The target is an XRE family transcriptional regulator from Bacillota.

Target sequence: MSTVAETVKRILDEQGRTQAWVIEKMNLINPGLHMEKSKFSAIAVGKRKMSSDELLTFCMALEVSPDEFIKKHDREKEVV

Starting minibinder: EDEEARRFFRRAVRAFYFFFEQLRNEGKTKEEIERELERLFNLIVRHFQTRFGYFSESLLEKLRKKFEEVLRRVEQ

Co-folded model of the target and the binder:
Amino acid sequence: MSTVAETVKRILDEQGRTQAWVIEKMNLINPGLHMEKSKFSAIAVGKRKMSSDELLTFCMALEVSPDEFIKKHDREKEVV
Amino acid sequence: EDEEARRFFRRAVRAFYFFFEQLRNEGKTKEEIERELERLFNLIVRHFQTRFGYFSESLLEKLRKKFEEVLRRVEQ
């Protein structure tokens, strides 16, 4: 299961937001994105990759840092 | 001053570093990383103006400096 999908679902649950709400917000922020419910649902269950534009727009819509999508353990090894 | 805009700036800076690392880990070329980070910068600027309804030149200048800092890491 994708850690992106798990993170998306966790953030929506924590904020009490529906997929419909965040999709609408994402399309307001980034009109060229054309996010749709079927595509977002596939991302949320790990069947479709979330592009950089989609991830950024999601983060802006929910006002969260993309750090939510980073595994700290892996980054610490890279710094050494 | 505007606390919401400063939080936006912090998240934007983290977004630059996050996407740089993501693109590098995906094996993107230097030019692809630069292009994607430029798209990110422009999207962030547009969103700031839409969300806050004003232009904060000082915050946008700080954001541009961070964007250039990330781009320098790509060039190395």

All structures and effects on binding described here are a model's predictions, and none has been measured.

The first variant makes two changes to the binder, A15E and H47I. Ala15, in helix 1, grazes the target's Leu56 and Pro66, while His47, in helix 2, rests against the target's Ile29 and Met60. The binder with both changes is predicted to be a weaker hit than its parent, the starting design, which stays in place. The model finds no reliable way to dock it. A charged glutamate may suit those nonpolar neighbours poorly, or isoleucine may fail to replace the histidine ring.

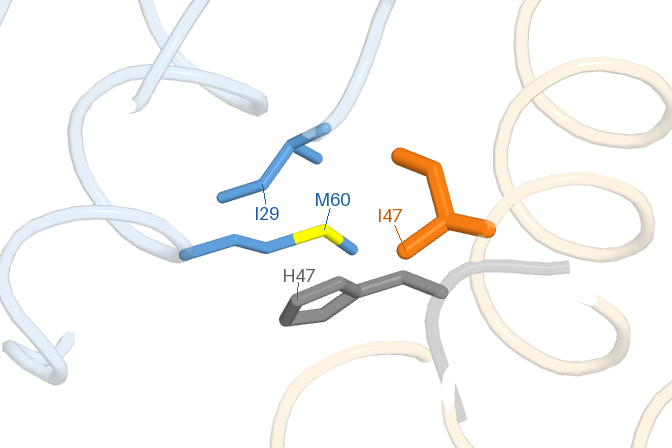
H47I beside the target's Ile29 and Met60, with the old side chain in gray, the new one in orange and target residues in blue. These views use one predicted model apiece and draw its polar contacts as dashes; some don't hold up in repeat predictions, and the text doesn't count them.

L43I alters a helix 2 leucine that lies against the target's Asn30 and Met60. Swapping in isoleucine is expected to make the design a stronger binder, and this variant becomes the parent. Ile43 now sits on the target's Leu56, as does the binder's neighbouring Ile44. The side chain is equally large and nonpolar but branches closer to the backbone, which probably lets this part of the helix settle onto Leu56.

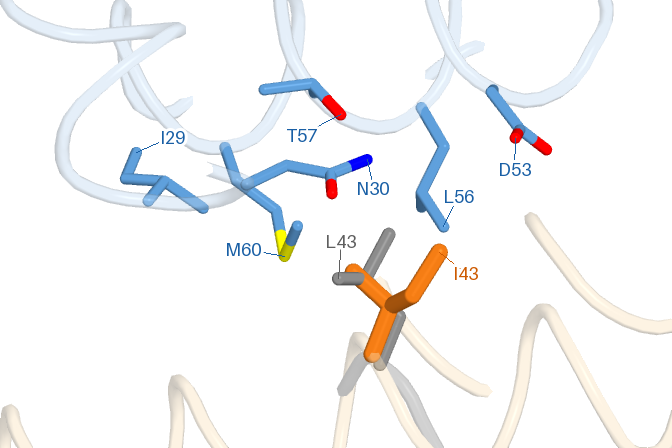
L43I with the target's Ile29, Asn30, Asp53, Leu56, Thr57 and Met60.

Q22L and H47Y come next. The binder's Gln22, in helix 1, only brushes the target's Ser52, and His47 leans on the target's Ile29 and Met60. The predicted outcome is a large loss of binding, so the parent is kept. No dependable complex emerges to show new contacts. Tyrosine may be too bulky for the histidine's place, although this pair alone cannot tell the two changes apart.

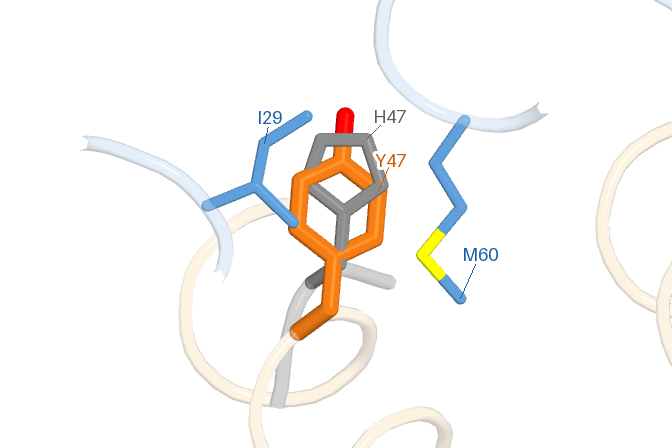
H47Y with the target's Ile29 and Met60.

Another variant pairs H47Y with F67L. His47 again starts from its place on the target's Ile29 and Met60, while the binder's Phe67, in helix 3, has no lasting contact with the target. This binder is modelled as a much weaker hit than the parent and is dropped. Its placement is also uncertain. Tyr47 is common to both large losses, which makes it the likelier cause, though removing Phe67 could disturb the binder's own fold.

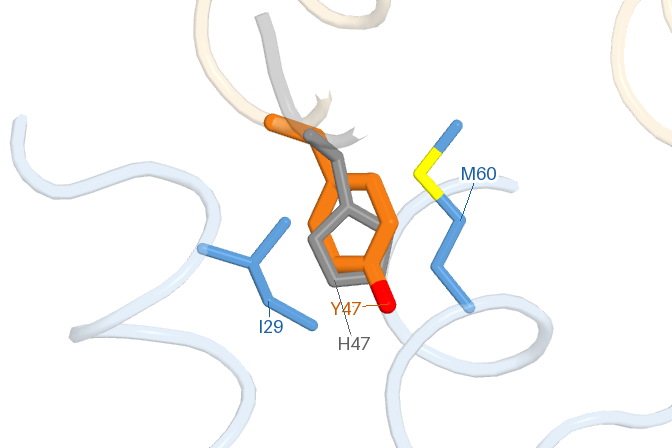
H47Y, from the variant with F67L, beside the target's Ile29 and Met60.

R11L and L23F both fall in helix 1. The binder's Arg11 runs along the target's loop residues Glu63, Val64 and Ser65, and Leu23 makes no consistent contact. Swapping in the pair gives a stronger binder in the prediction, and both are carried forward. Leu11 covers the same loop residues, and Phe23 reaches the target's Ser52. Arginine was probably contributing mainly its hydrocarbon stem, which leucine can replace, while the larger ring at 23 extends the interface. Either change could account for the gain.

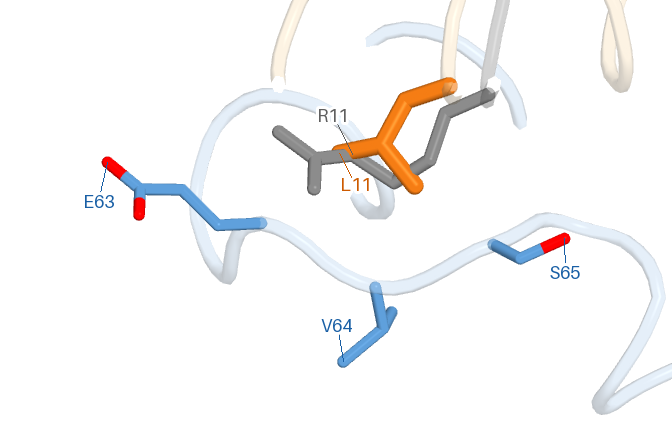
R11L with the target's Glu63, Val64 and Ser65.

F18V and I44F shrink one nonpolar side chain and enlarge another. The binder's Phe18, in helix 1, nestles among the target's Leu55, Pro66, Phe69 and Ile70, and Ile44 touches the target's Leu56. The computed outcome is a large loss of binding, and neither change is kept. The model cannot settle on a bound arrangement. Valine is probably too short to fill the space left by the ring, and phenylalanine at 44 may crowd Leu56.

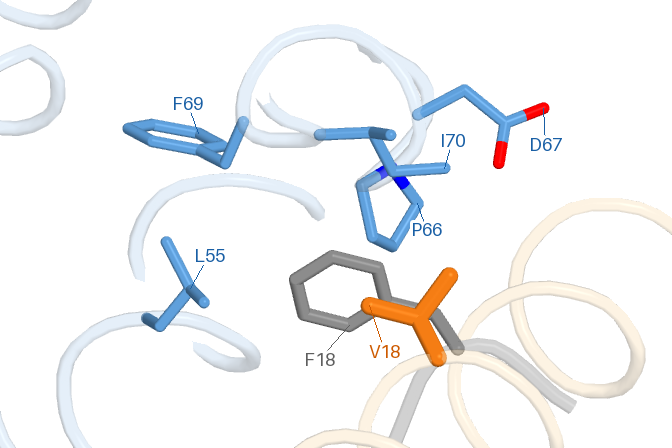
F18V with the target's Leu55, Pro66, Asp67, Phe69 and Ile70.

F18L puts a different side chain into that same nonpolar cluster, and comes with R46Q. The binder's Arg46, in helix 2, lightly touches the target's Ile29 and Asn30. With these changes the binder is predicted to be a far weaker hit, so the parent stands. Again there is no trustworthy docking. Leucine keeps the hydrophobic character but lacks the broad, flat face of phenylalanine, which may be what the cluster needs. Losing the arginine could also contribute.

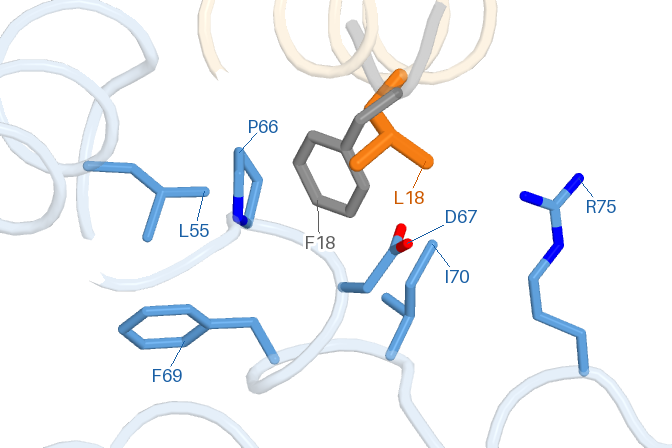
F18L with the target's Leu55, Pro66, Asp67, Phe69, Ile70 and Arg75.

L11K and F18M replace the binder's leucine on the target's Glu63, Val64 and Ser65, and its ring on the target's Leu55, Pro66, Phe69 and Ile70. Swapping them in is expected to leave a much weaker binder, and they are discarded. Lys11 hydrogen-bonds to the backbone of Glu63 and still touches Val64 and Ser65, and the binder's Arg14 comes to lie against the target's Asp67. Met18 holds Pro66 and Ile70 but loses Leu55 and Phe69. The new polar contact apparently cannot make up for poorer nonpolar coverage.

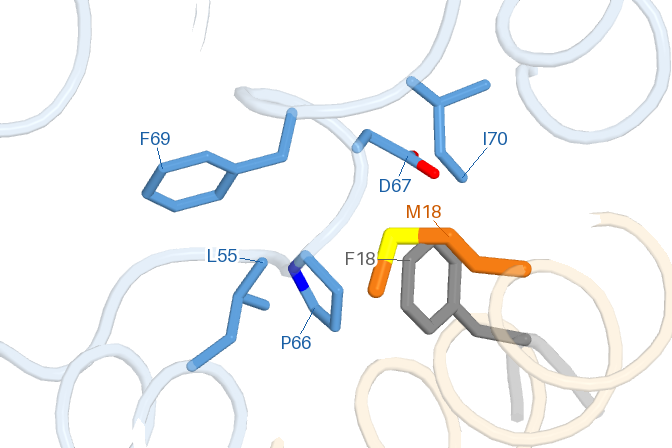
F18M with the target's Leu55, Pro66, Asp67, Phe69 and Ile70.

Q22L returns, this time with E26Q. In the current parent, neither Gln22 nor Glu26 of helix 1 stays in contact with the target. The predicted outcome is a gain in binding, and this variant becomes the parent. The new residues make no steady contact either, so the interface does not explain the result. Leucine may stabilize the helix, or removing a negative charge may help near the target's acidic tail. The result also points further to Tyr47 as the trouble in the earlier Q22L variant.

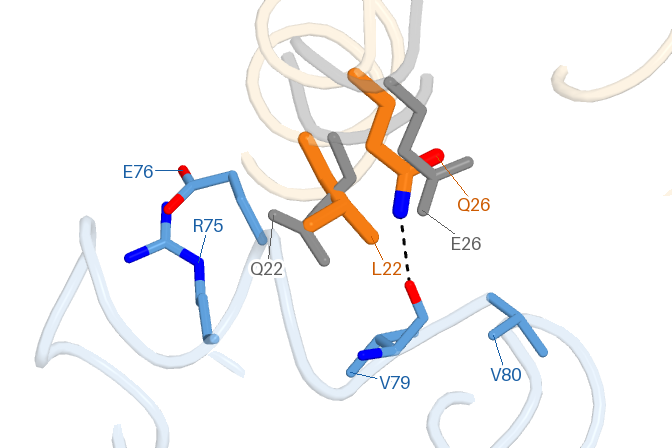
Q22L and E26Q with the target's Arg75, Glu76, Val79 and Val80.

Q26I then changes the binder's new glutamine, which has no persistent partner on the target. The binder with Ile26 is modelled as a weaker hit, and Gln26 stays. Isoleucine finds no partner either, and the binder's Leu40 loses touch with the target's Ser52. The effect seems indirect, perhaps because a nonpolar side chain here slightly shifts how the helices sit.

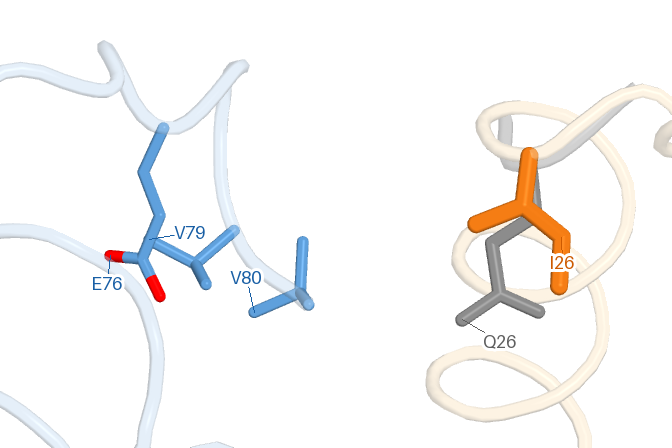
Q26I with the target's Glu76, Val79 and Val80.

N25Y and L40T affect different helices. The binder's Asn25, in helix 1, is free of regular target contacts, while Leu40, in helix 2, covers the target's Ser52, Asp53 and Leu56. Swapping in both is predicted to weaken binding, so the parent is unchanged. Tyr25 reaches the target's Glu76 and the binder's Arg51 rests on the target's Glu63, but Thr40 retains only Leu56. The binder's Glu36 also ends up close to the target's Asp53, a like charge. Reduced coverage and repulsion plausibly outweigh the added contacts.

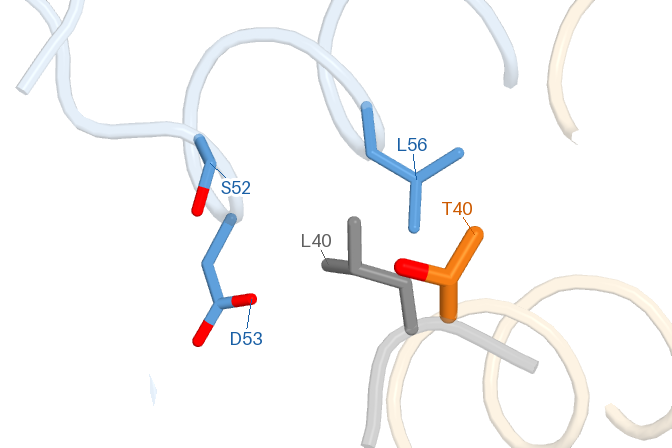
L40T with the target's Ser52, Asp53 and Leu56.

R14L and F18I change residues a turn apart in helix 1. The binder's Arg14 forms a salt bridge with the target's Asp67, and Phe18 in this parent sits on the target's Leu55 and Pro66. The computed outcome is a large loss of binding, and the pair is rejected. Leu14 cannot form the bridge and just skims the target's Ser65. Ile18 touches Pro66 and Asp67 but not Leu55. The binder's Phe19 picks up Pro66, while Leu40 comes away from the target's Ser52 and Asp53. Losing both the charge pair and the ring probably shifts the whole binder.

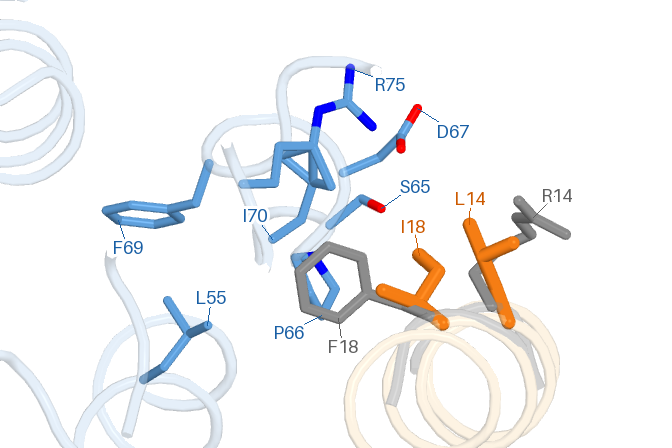
F18I and R14L with the target's Leu55, Ser65, Pro66, Asp67, Phe69, Ile70 and Arg75.

E36D and R39M lie in helix 2, where the binder's Glu36 grazes the target's Ser52 and Arg39 makes a salt bridge with the target's Asp53. The binder with this pair is predicted to be a comparable hit to the parent, which is retained. Asp36 has no steady contact, and Met39 only brushes Ser52 and Asp53. The bridge therefore seems dispensable here, though the shorter acid at 36 might offset its loss by staying clear of Asp53.

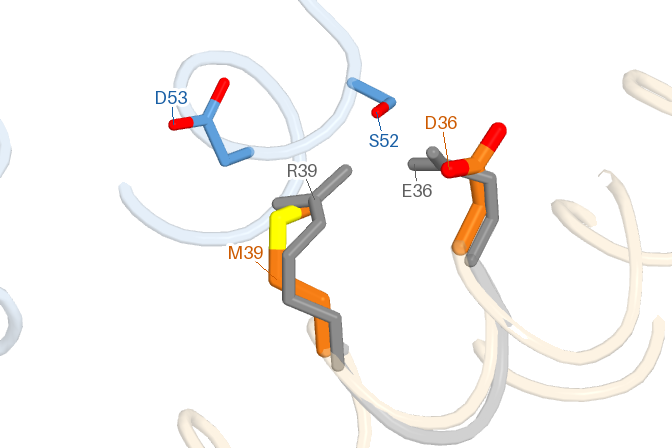
R39M and E36D with the target's Ser52 and Asp53.

Q26Y and R39S replace the binder's Gln26, which has no regular target contact, and Arg39, the partner of the target's Asp53. Swapping in these residues is expected to leave a far weaker binder, and neither is adopted. Neither Tyr26 nor Ser39 holds on to the target, and the binder's Leu40 again leaves the target's Ser52. Since Met39 was tolerated, the lost bridge alone is an unlikely explanation. Serine may be too short or too poor a helix former, or tyrosine may unsettle position 26 as isoleucine seemed to.

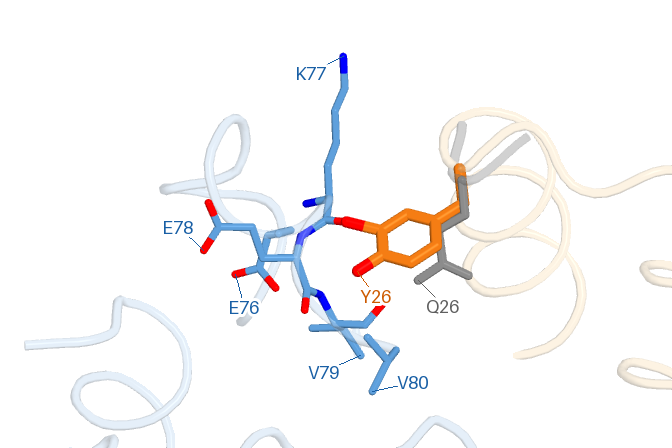
Q26Y with the target's Glu76, Lys77, Glu78, Val79 and Val80.

I43Q makes a polar residue of the binder's isoleucine on the target's Leu56. The predicted outcome is a loss of binding, so Ile43 remains. Gln43 still touches Leu56 and adds a hydrogen bond to the target's Asp53, but the binder's Leu40 loses both Ser52 and Asp53 on the target. The hydrogen bond probably comes at the expense of a snug nonpolar fit.

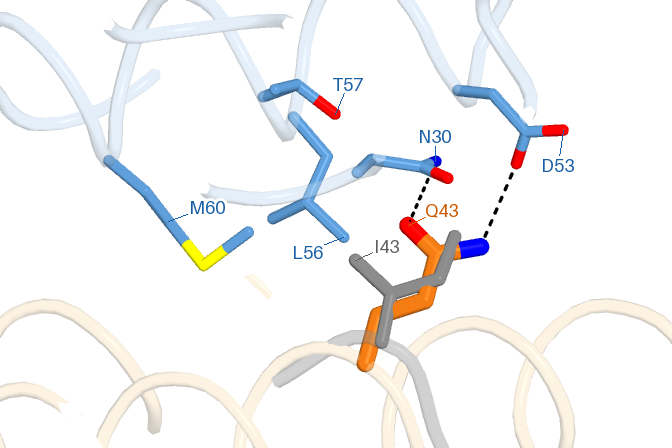
I43Q with the target's Asn30, Asp53, Leu56, Thr57 and Met60.

F8M and F52W alter the binder's Phe8, which lies against the target's Met60 from helix 1, and its Phe52, a helix 2 residue without steady target contact. The binder with both is modelled as a stronger hit, and both are kept. Met8 stays on Met60, and Trp52 remains off the interface. The binder's Leu11 trades the target's Ser65 for Met60, Phe18 regains the target's Phe69, and Ile43 adds the target's Asp53, while Arg51 loses its salt bridge to the target's Glu63. Flexible methionine may let helix 1 seat more closely, though tryptophan could also act through the fold.

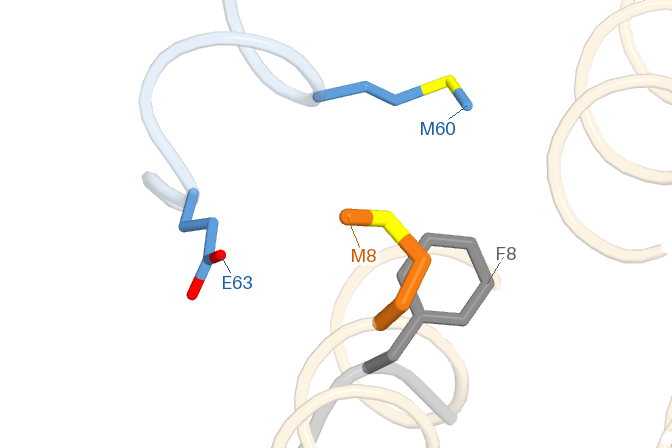
F8M with the target's Met60 and Glu63.

This last variant is the best overall. It carries F8M, R11L, Q22L, L23F, E26Q, L43I and F52W, and is predicted to bind far better than the starting design, with a confidently modelled interface.

Final minibinder: EDEEARRMFRLAVRAFYFFFELFRNQGKTKEEIERELERLFNIIVRHFQTRWGYFSESLLEKLRKKFEEVLRRVEQ

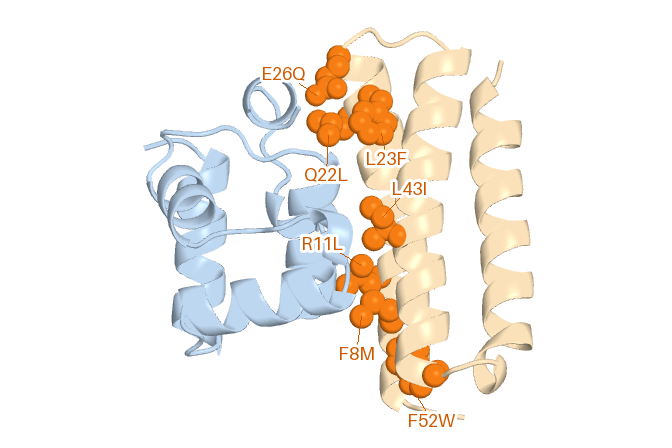
The final complex, with the target in pale blue, the binder in pale orange and side chains that differ from the start as orange spheres.

The predictions favor a largely nonpolar face on binder helices 1 and 2. At binder position 18 they favor phenylalanine, set among the target's Leu55, Pro66, Phe69 and Ile70. Every replacement there accompanied a large predicted loss, though always alongside another change. The target's Leu56 is covered by the binder's Phe19, Leu40, Ile43 and Ile44, with isoleucine preferred to leucine or glutamine at 43. The target's Met60 takes the binder's Met8, Leu11, Ile44 and His47, the last of which also rests on the target's Ile29. The binder's Phe23 extends this face to the target's Ser52.

Around the edge, binder arginines 7, 14 and 39 pair with the target's Glu63, Asp67 and Asp53 respectively, although the bridge from 39 appears optional. The binder's Arg46 hydrogen-bonds to the backbone of the target's Ile29. The modelled results argue against replacing Phe18 or His47, putting polar residues at 40 or 43, or placing bulky hydrophobic ones at 26. They also discourage giving up close nonpolar packing to gain a hydrogen bond.